Client: The target is a putative metal dependent phosphohydrolase from Gammaproteobacteria.

Target sequence: MERIAAHPGNPIGNIVELWEEQEIGVTKEAKLLKVIDRLLPFLHNMTSEGQAWRDNGIHKAQVLNMHQFIEKESPEIFSWFVIQLEYAVEQGWLKA

Starting minibinder: DSDLYTILKFKISRIAKLAKEVSKKNKKKPSDIAKDLFKPFLRSFGNPELKKEVIEIFKEALKQ

Predicted starting complex, target first:
């Protein structure tokens, strides 16, 4: 959606709109960074055939709980994560 | 925020490479893990110029 509020005679309105767009974008990317920081260790465990999970008897629910916040941030990334989580259970890397 | 975007780009490259590694090692569903993550990440960005950079980062990481 385009927001056209700026005219040559309204420099303050244009500045406020730019600040709002930057704040929204930064907030969204900051939340995404938190998602990435959580997913990196998960994927690392996937590349080692769940060795740390197997060594510590980790259950699916424990990993799901650590990632639950992702559902609100990005339902699509969370859906992808659940698919990977189920795969890990199928492989025996996580206890059901 | 230039520092935030620099950190994001670096970690996006890391996560794309790691997802590709998972795809290679998880032979039951090897090839879709990294590609399936690509679209949701792109949709999560609000900055169009950053989106363009992320596309290139993902493409480069997935080539390897």
């Amino acid at each position: 959606m385009e927001r056209i509020a700026a005219h040559p005679g309204n420099p303050i309105g244009n500045i406020v709109e730019l600040w709002e767009e930057q704040e929204i974008g930064v907030t969204k990317e900051a939340k995404l960074l938190k998602v990435i920081d959580r997913l990196l260790p998960f994927l690392h465990n996937m590349t080692s055939e769940g060795q740390a999970w197997r060594d510590n008897g980790i259950h699916k629910a424990q990993v799901l709980n650590m990632h639950q916040f992702i559902e609100k941030e990005s339902p699509e990334i969370f859906s992808w994560f659940v698919i990977q989580l189920e795969y890990a259970v199928e492989q025996g890397w996580l206890k059901a | 925020d230039s520092d935030l975007y620099t950190i994001l780009k670096f970690k996006i490259s890391r996560i794309a490479k790691l997802a590709k590694e998972v795809s290679k090692k998880n032979k039951k569903k090897p090839s879709d893990i990294a590609k399936d993550l690509f679209k949701p990440f792109l949709r999560s960005f609000g900055n169009p110029e950053l989106k363009k950079e992320v596309i290139e980062i993902f493409k480069e990481a997935l080539k390897q």

Consultant: Nothing here is measured; every structure and every effect on binding is a model's prediction.

Client: What is the expected outcome of swapping the binder's leucine 8 to arginine and isoleucine 15 to glutamate?

Consultant: Probably greatly diminished binding, so the starting design remains the incumbent. In the binder's first helix, Leu8 rests against target Glu29 and Leu33, while Ile15 nestles among target Ile36, Leu39, Leu40 and Leu43. The candidate cannot be placed reliably. Burying charges on this greasy surface is likely costly, though either swap could be responsible.

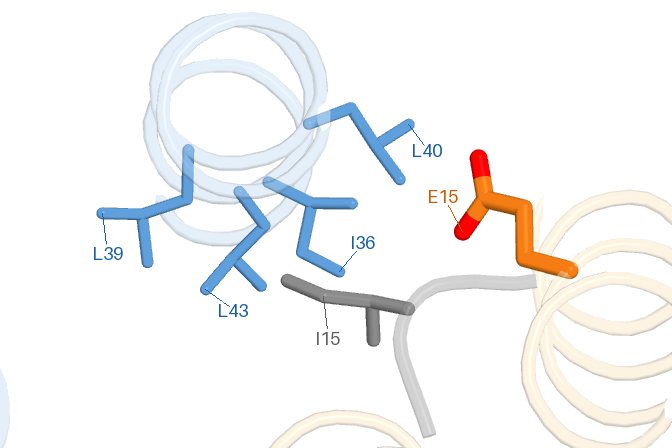
Isoleucine 15 to glutamate, overlaid on the earlier pose, with the old side chain gray, the new one orange, and target Ile36, Leu39, Leu40 and Leu43 blue. In every panel, a dashed line is a polar contact in that particular model; the description keeps to bonds found in a majority of the models.

Client: After alanine 19 to arginine and leucine 50 to tyrosine, how well does it bind?

Consultant: Probably far less well, so both are dropped. Binder Ala19 grazes target Leu43, and Leu50, in the binder's third helix, meets target Glu29. With both enlarged, no dependable binding arrangement emerges, perhaps for lack of room.

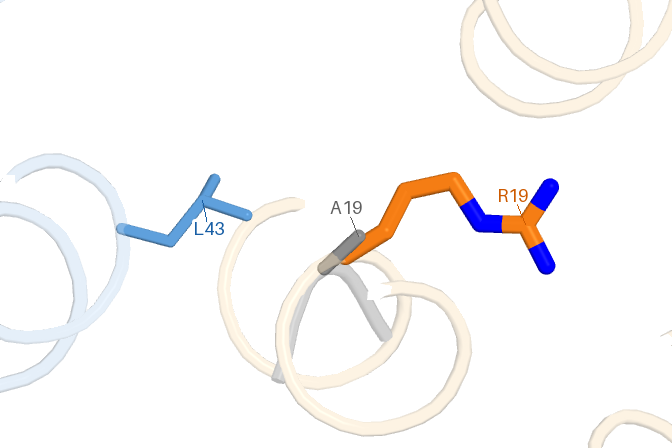
Alanine 19 to arginine, beside target Leu43.

Client: Should arginine 14 to tryptophan, glutamate 21 to serine and phenylalanine 41 to tryptophan go into affinity maturation?

Consultant: No; they are predicted to undermine binding severely. Binder Arg14 skims target Leu40, Glu21 meets target Thr47, and the second helix's Phe41 fits among target Leu32, Ile36 and Ile77. Tryptophan may overfill that pocket, but the candidate's placement is too uncertain to tell.

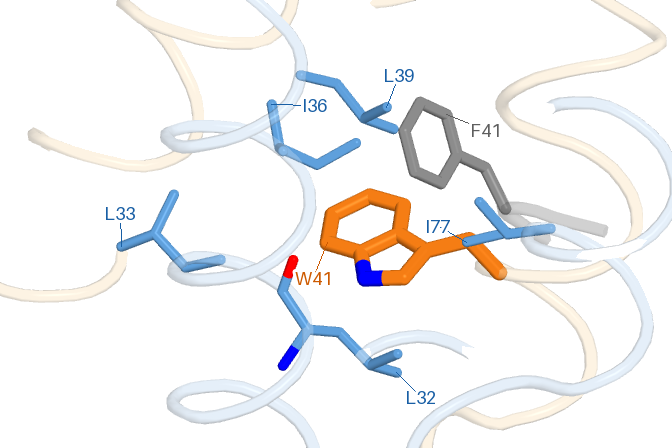
Phenylalanine 41 to tryptophan, among target Leu32, Leu33, Ile36, Leu39 and Ile77.

Client: How does a candidate with valine 22 to aspartate and proline 40 to isoleucine compare with the incumbent?

Consultant: It is expected to bind more weakly and is set aside. Binder Val22 touches target Met46, whereas aspartate touches target Thr47. Binder Ile40 keeps proline's contacts with target Glu76 and Ile77 and adds Trp80, but binder Asn26 leaves target Tyr87. A carboxylate may suit the nonpolar patch poorly.

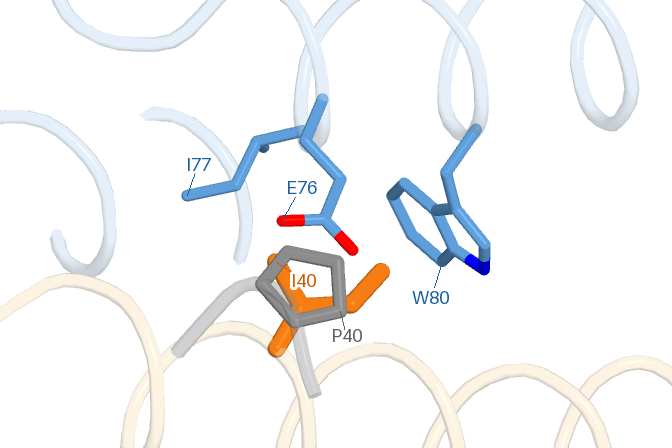
Proline 40 to isoleucine, with target Glu76, Ile77 and Trp80.

Client: How do lysine 25 to arginine and lysine 29 to methionine alter the interaction?

Consultant: The predicted interaction is greatly enhanced, making this the incumbent. Binder Arg25 keeps lysine's hydrogen bond to the backbone of target Thr47. In the following loop, Met29 lies against target Tyr87, which lysine only brushes, and binder Asn26 gains a hydrogen bond to the backbone of target Met46. Methionine suits aromatic rings and may settle the loop, though neither swap is isolated.

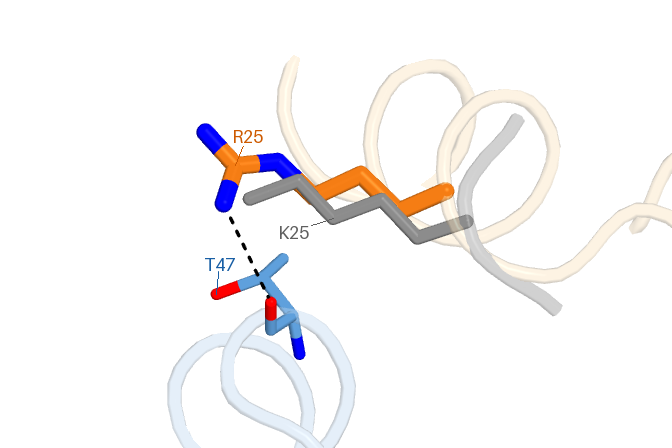
Lysine 25 to arginine, beside target Thr47.

Client: How would you describe the impact of tyrosine 5 to glutamate and methionine 29 to valine?

Consultant: Strongly negative, the model predicts, so neither stays. Binder Tyr5 leans on target Glu29; glutamate loses that contact, plausibly through repulsion between like charges. Binder Val29 still reaches target Tyr87, although its shorter side chain may cover the ring less well.

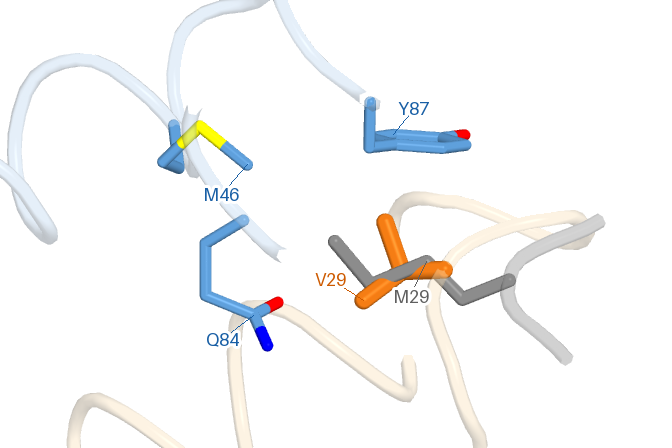
Methionine 29 to valine, near target Met46, Gln84 and Tyr87.

Client: What outcome is expected from leucine 4 to isoleucine and leucine 18 to isoleucine?

Consultant: Probably unchanged binding, so the incumbent stands. Binder Ile4 keeps target Glu29 and Ala30 and adds Val26. Binder Ile18 keeps target Leu43 and His44 while trading Leu40 for Thr47. Similar hydrophobic side chains seem to give comparable packing.

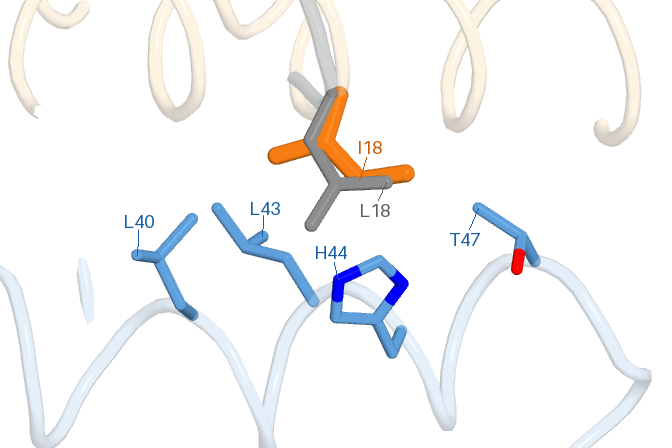
Leucine 18 to isoleucine, with target Leu40, Leu43, His44 and Thr47.

Client: After leucine 4 to isoleucine and phenylalanine 41 to tyrosine, how well does it bind?

Consultant: Probably much less well; the pair is discarded. Binder Tyr41 leaves target Ile36 and meets the polar target residues Glu73 and Ser74. Binder Ile4 makes only glancing contact, and binder Asn26 loses its hydrogen bond. The added hydroxyl may resist burial and shift the whole binder.

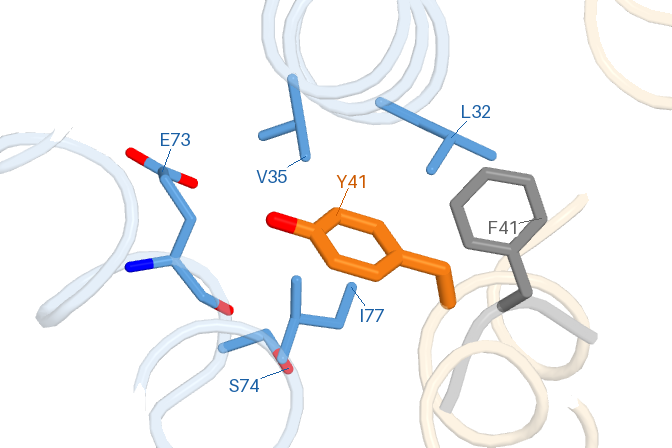
Phenylalanine 41 to tyrosine near target Leu32, Glu73, Ser74 and Ile77, with the old binder overlaid on the new pose.

Client: Should lysine 28 to tryptophan and isoleucine 33 to leucine go forward?

Consultant: No; predicted binding falls sharply. Binder loop position 28 only skims target Tyr87 either way. Binder Ile33 sits against target Trp80 and Gln84, its backbone hydrogen bonded to that tryptophan, whereas Leu33 here has no lasting contact. Losing this anchor probably hurts, but which swap dislodges it is unclear.

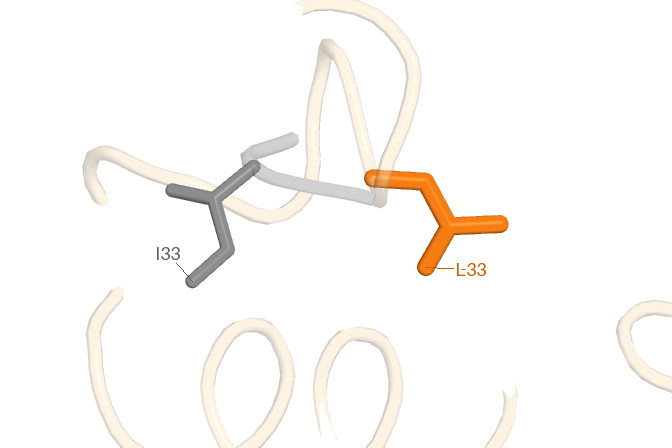
Isoleucine 33 to leucine, with the old binder overlaid on the new pose and no target residue near enough to draw.

Client: How do leucine 4 to isoleucine, isoleucine 7 to leucine and leucine 50 to phenylalanine alter the interaction?

Consultant: The modelled interaction is enhanced, and all three enter the incumbent. Binder Ile4 adds target Val26 and Leu33, Leu7 keeps target Leu33, and binder Tyr5 gains a hydrogen bond to target Glu29. Binder Phe50 has no stable target contact, where leucine has a faint one. The first helix may sit more snugly, but no single swap can take the credit.

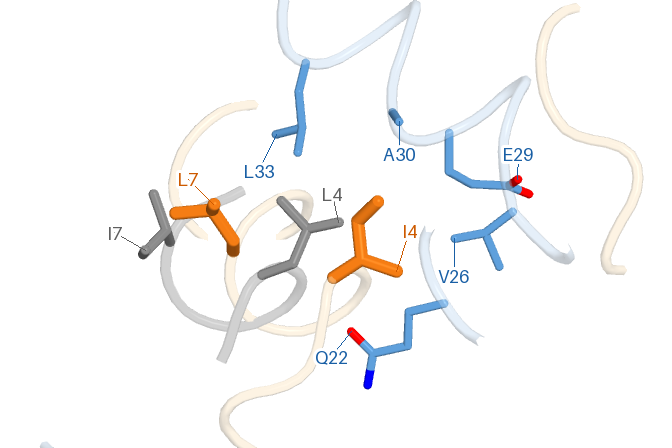
Leucine 4 to isoleucine and isoleucine 7 to leucine, near target Val26, Glu29, Ala30 and Leu33.

Client: What is the impact of leucine 8 to threonine, aspartate 36 to isoleucine and serine 44 to glutamate?

Consultant: Very negative, by prediction, so the incumbent holds. Binder Leu8 covers target Glu29 and Leu33, Asp36 brushes target Trp80, and Ser44 meets target Leu32. The candidate finds no trustworthy fit. As with arginine earlier, a polar residue at position 8 may forfeit useful hydrophobic contact, though both come with other swaps.

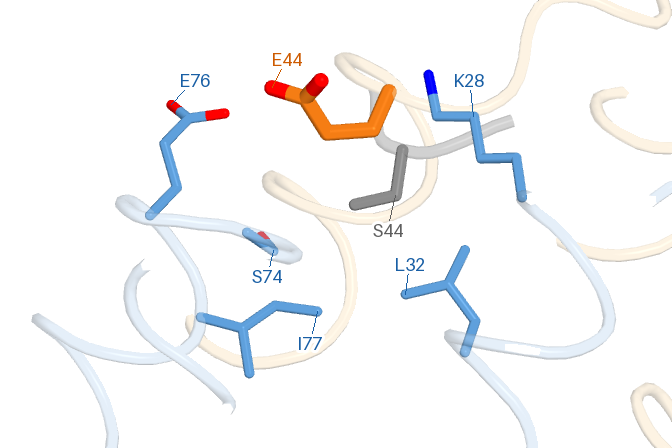
Serine 44 to glutamate, overlaid on the earlier pose, near target Lys28, Leu32, Ser74, Glu76 and Ile77.

Client: What do you expect from tyrosine 5 to lysine, leucine 18 to isoleucine and proline 40 to isoleucine?

Consultant: Probably much diminished binding; none is kept. Binder Lys5 replaces the hydrogen bond to target Glu29 with a salt bridge, and Ile40 adds target Trp80. However, binder Ile18 loses target Leu40, and Ile33 loses its backbone hydrogen bond to target Trp80. An exposed salt bridge may be poor compensation.

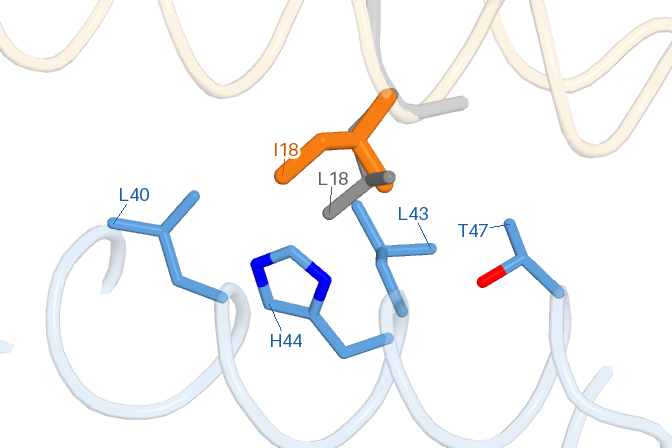
Leucine 18 to isoleucine, beside target Leu40, Leu43, His44 and Thr47.

Client: After tyrosine 5 to lysine and lysine 39 to arginine, how well does it bind?

Consultant: Probably less well, leaving the incumbent in place. Binder Lys5 touches target Glu29 without tyrosine's hydrogen bond, while second-helix position 39 stays clear of the target either way. That points tentatively to the lost tyrosine.

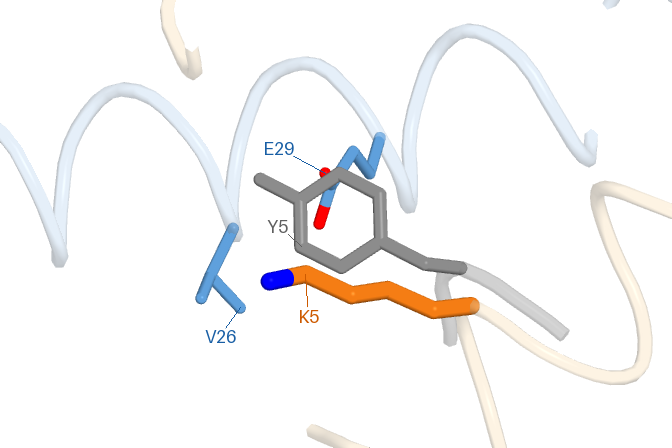
Tyrosine 5 to lysine, with target Val26 and Glu29.

Client: Should aspartate 1 to serine, isoleucine 33 to leucine and phenylalanine 45 to isoleucine go into affinity maturation?

Consultant: Optional; predicted binding seems unaffected, and the incumbent stays. Binder Ser1 gives up a salt bridge to target Arg3, and loop residue Ile45 keeps target Leu32. Binder Leu33 loses the backbone hydrogen bond but remains against target Trp80 and Gln84, so leucine seems tolerable when that packing survives.

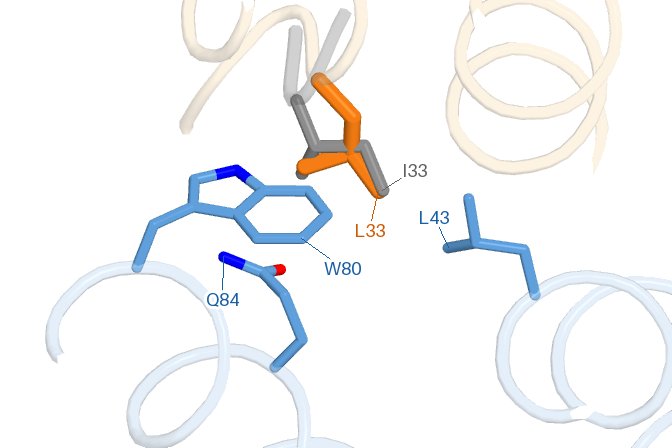
Isoleucine 33 to leucine, with target Leu43, Trp80 and Gln84.

Client: How does a candidate with isoleucine 4 to valine, leucine 7 to isoleucine and glutamate 21 to arginine compare?

Consultant: It is predicted to bind about as the incumbent does and is not adopted. Binder Val4 retains only target Glu29, while Ile7 keeps target Leu33 and Arg21 keeps target Thr47. The contacts do not explain why reduced packing at position 4 costs so little.

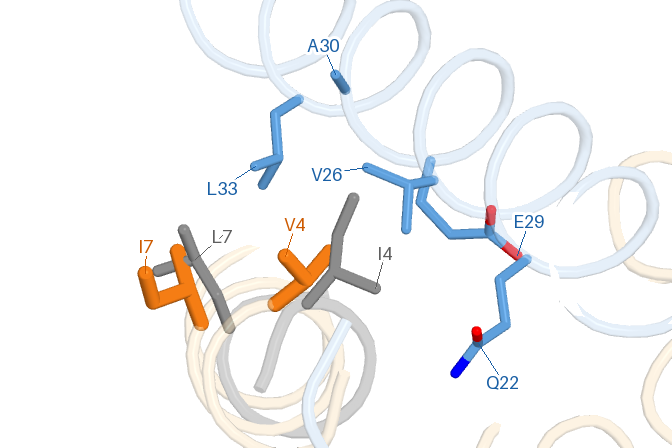
Isoleucine 4 to valine and leucine 7 to isoleucine, near target Val26, Glu29, Ala30 and Leu33.

Client: How do leucine 18 to asparagine and asparagine 47 to methionine alter the interaction?

Consultant: The computed interaction is greatly diminished, so both are rejected. Binder Leu18 lies against target Leu40, Leu43 and His44, whereas the binder's loop residue Asn47 has no regular target partner. The candidate cannot be positioned with confidence, plausibly because a polar amide at 18 cannot replace leucine's hydrophobic packing.

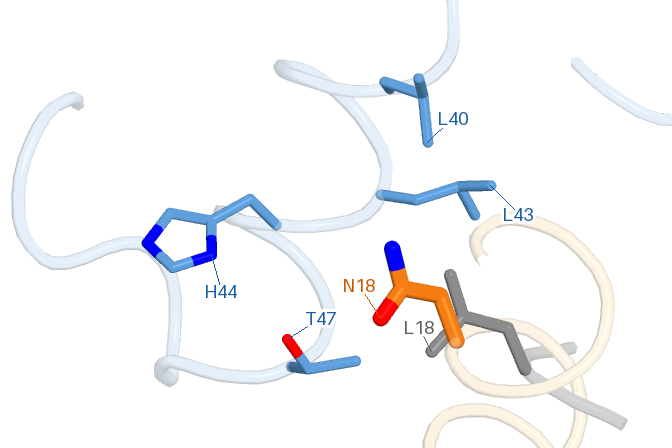
Leucine 18 to asparagine, with target Leu40, Leu43, His44 and Thr47.

Client: How would you describe the impact of isoleucine 33 to leucine and serine 44 to glutamate?

Consultant: Negative, the model suggests; neither is retained. Binder Leu33 preserves isoleucine's contacts. Binder Glu44 keeps target Leu32 and adds hydrogen bonds to target Ser74 and, through its backbone, target Lys28. These gains do not explain the decline, though stripping water from a carboxylate might outweigh them.

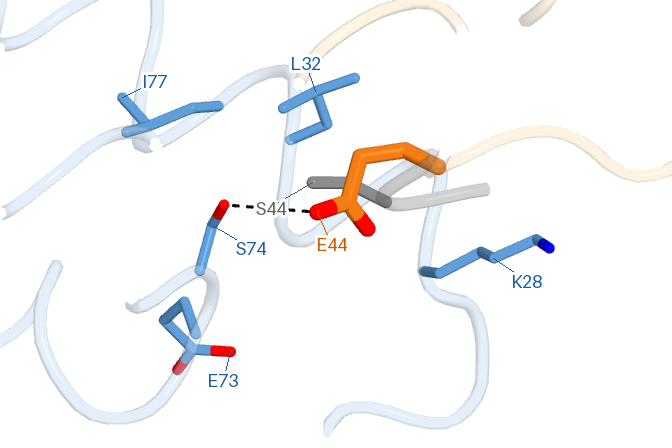
Serine 44 to glutamate, among target Lys28, Leu32, Glu73, Ser74 and Ile77.

Client: What is the expected outcome of isoleucine 4 to threonine, arginine 14 to lysine and valine 22 to isoleucine?

Consultant: Probably diminished binding, so the incumbent remains. Binder Thr4 only grazes target Glu29, and Lys14 loosens arginine's contact with target Leu40. Binder Ile22 meets target Leu43, Met46 and Thr47 as valine does. Thinner packing along the first helix may add up.

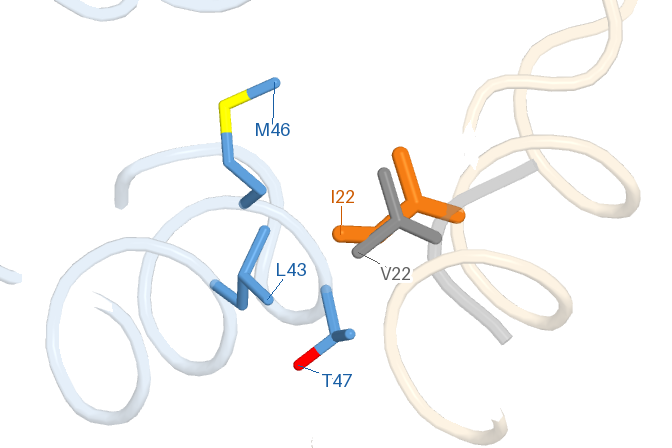
Valine 22 to isoleucine, with target Leu43, Met46 and Thr47.

Client: After lysine 11 to arginine, isoleucine 12 to glycine and leucine 37 to glycine, how well does it bind?

Consultant: Probably far less well, and none carries forward. Binder Lys11 forms a salt bridge with target Asp37, Ile12 brushes target Ile36, and Leu37 rests on target Trp80. No convincing complex emerges. Arginine keeps the charge, so the glycines, which remove packing and tend to destabilize helices, are the likelier cause.

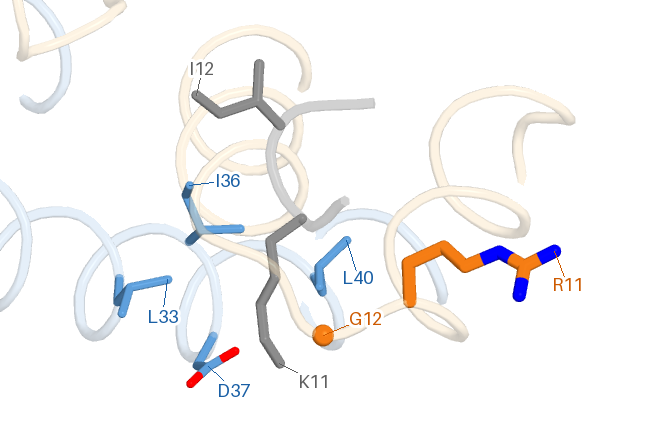
Lysine 11 to arginine and isoleucine 12 to glycine, overlaid on the earlier pose, near target Leu33, Ile36, Asp37 and Leu40.

Client: Which design is best overall?

Consultant: The one carrying Ile4, Leu7, Arg25, Met29 and Phe50. It is predicted to bind far better than the start, with a confidently modelled interface.

Final sequence: DSDIYTLLKFKISRIAKLAKEVSKRNKKMPSDIAKDLFKPFLRSFGNPEFKKEVIEIFKEALKQ

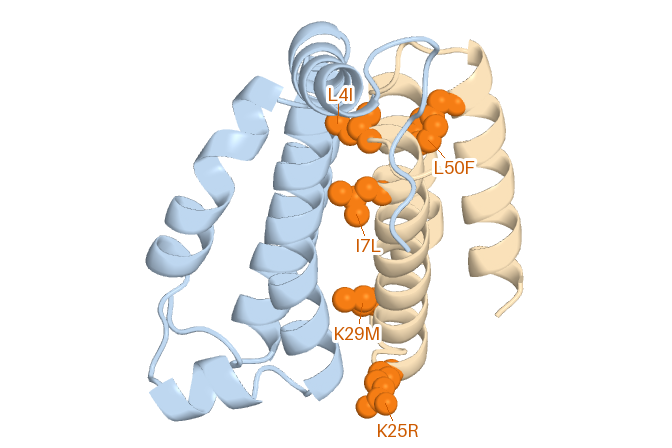
The final complex, with the target pale blue, the binder pale orange and side chains that differ from the start as orange spheres.

Client: What does this target want from a binder?

Consultant: The predictions favor a hydrophobic stripe of binder Leu8, Ile15, Leu18 and Val22 along the target surface from Leu33 to Met46, flanked by binder Lys11 pairing with target Asp37. On the second helix, they favor Phe41 against target Ile36 and Ile77, and aliphatic side chains at 33 and 37 against target Trp80. At the edges, they favor binder Arg25 with Met29, by target Thr47 and Tyr87, and binder Tyr5 by target Glu29. Binder Ile4, Leu7 and Phe50 help as a set, although 4 and 7 tolerate similar aliphatic residues.

They disfavor charged or polar residues in the stripe, tyrosine or tryptophan at 41, isoleucine at 40, glutamate at 44, charges at 5 and glycines within helices. Since the swaps come in groups, each preference is an inference, but preserving hydrophobic packing appears to matter more than adding polar contacts.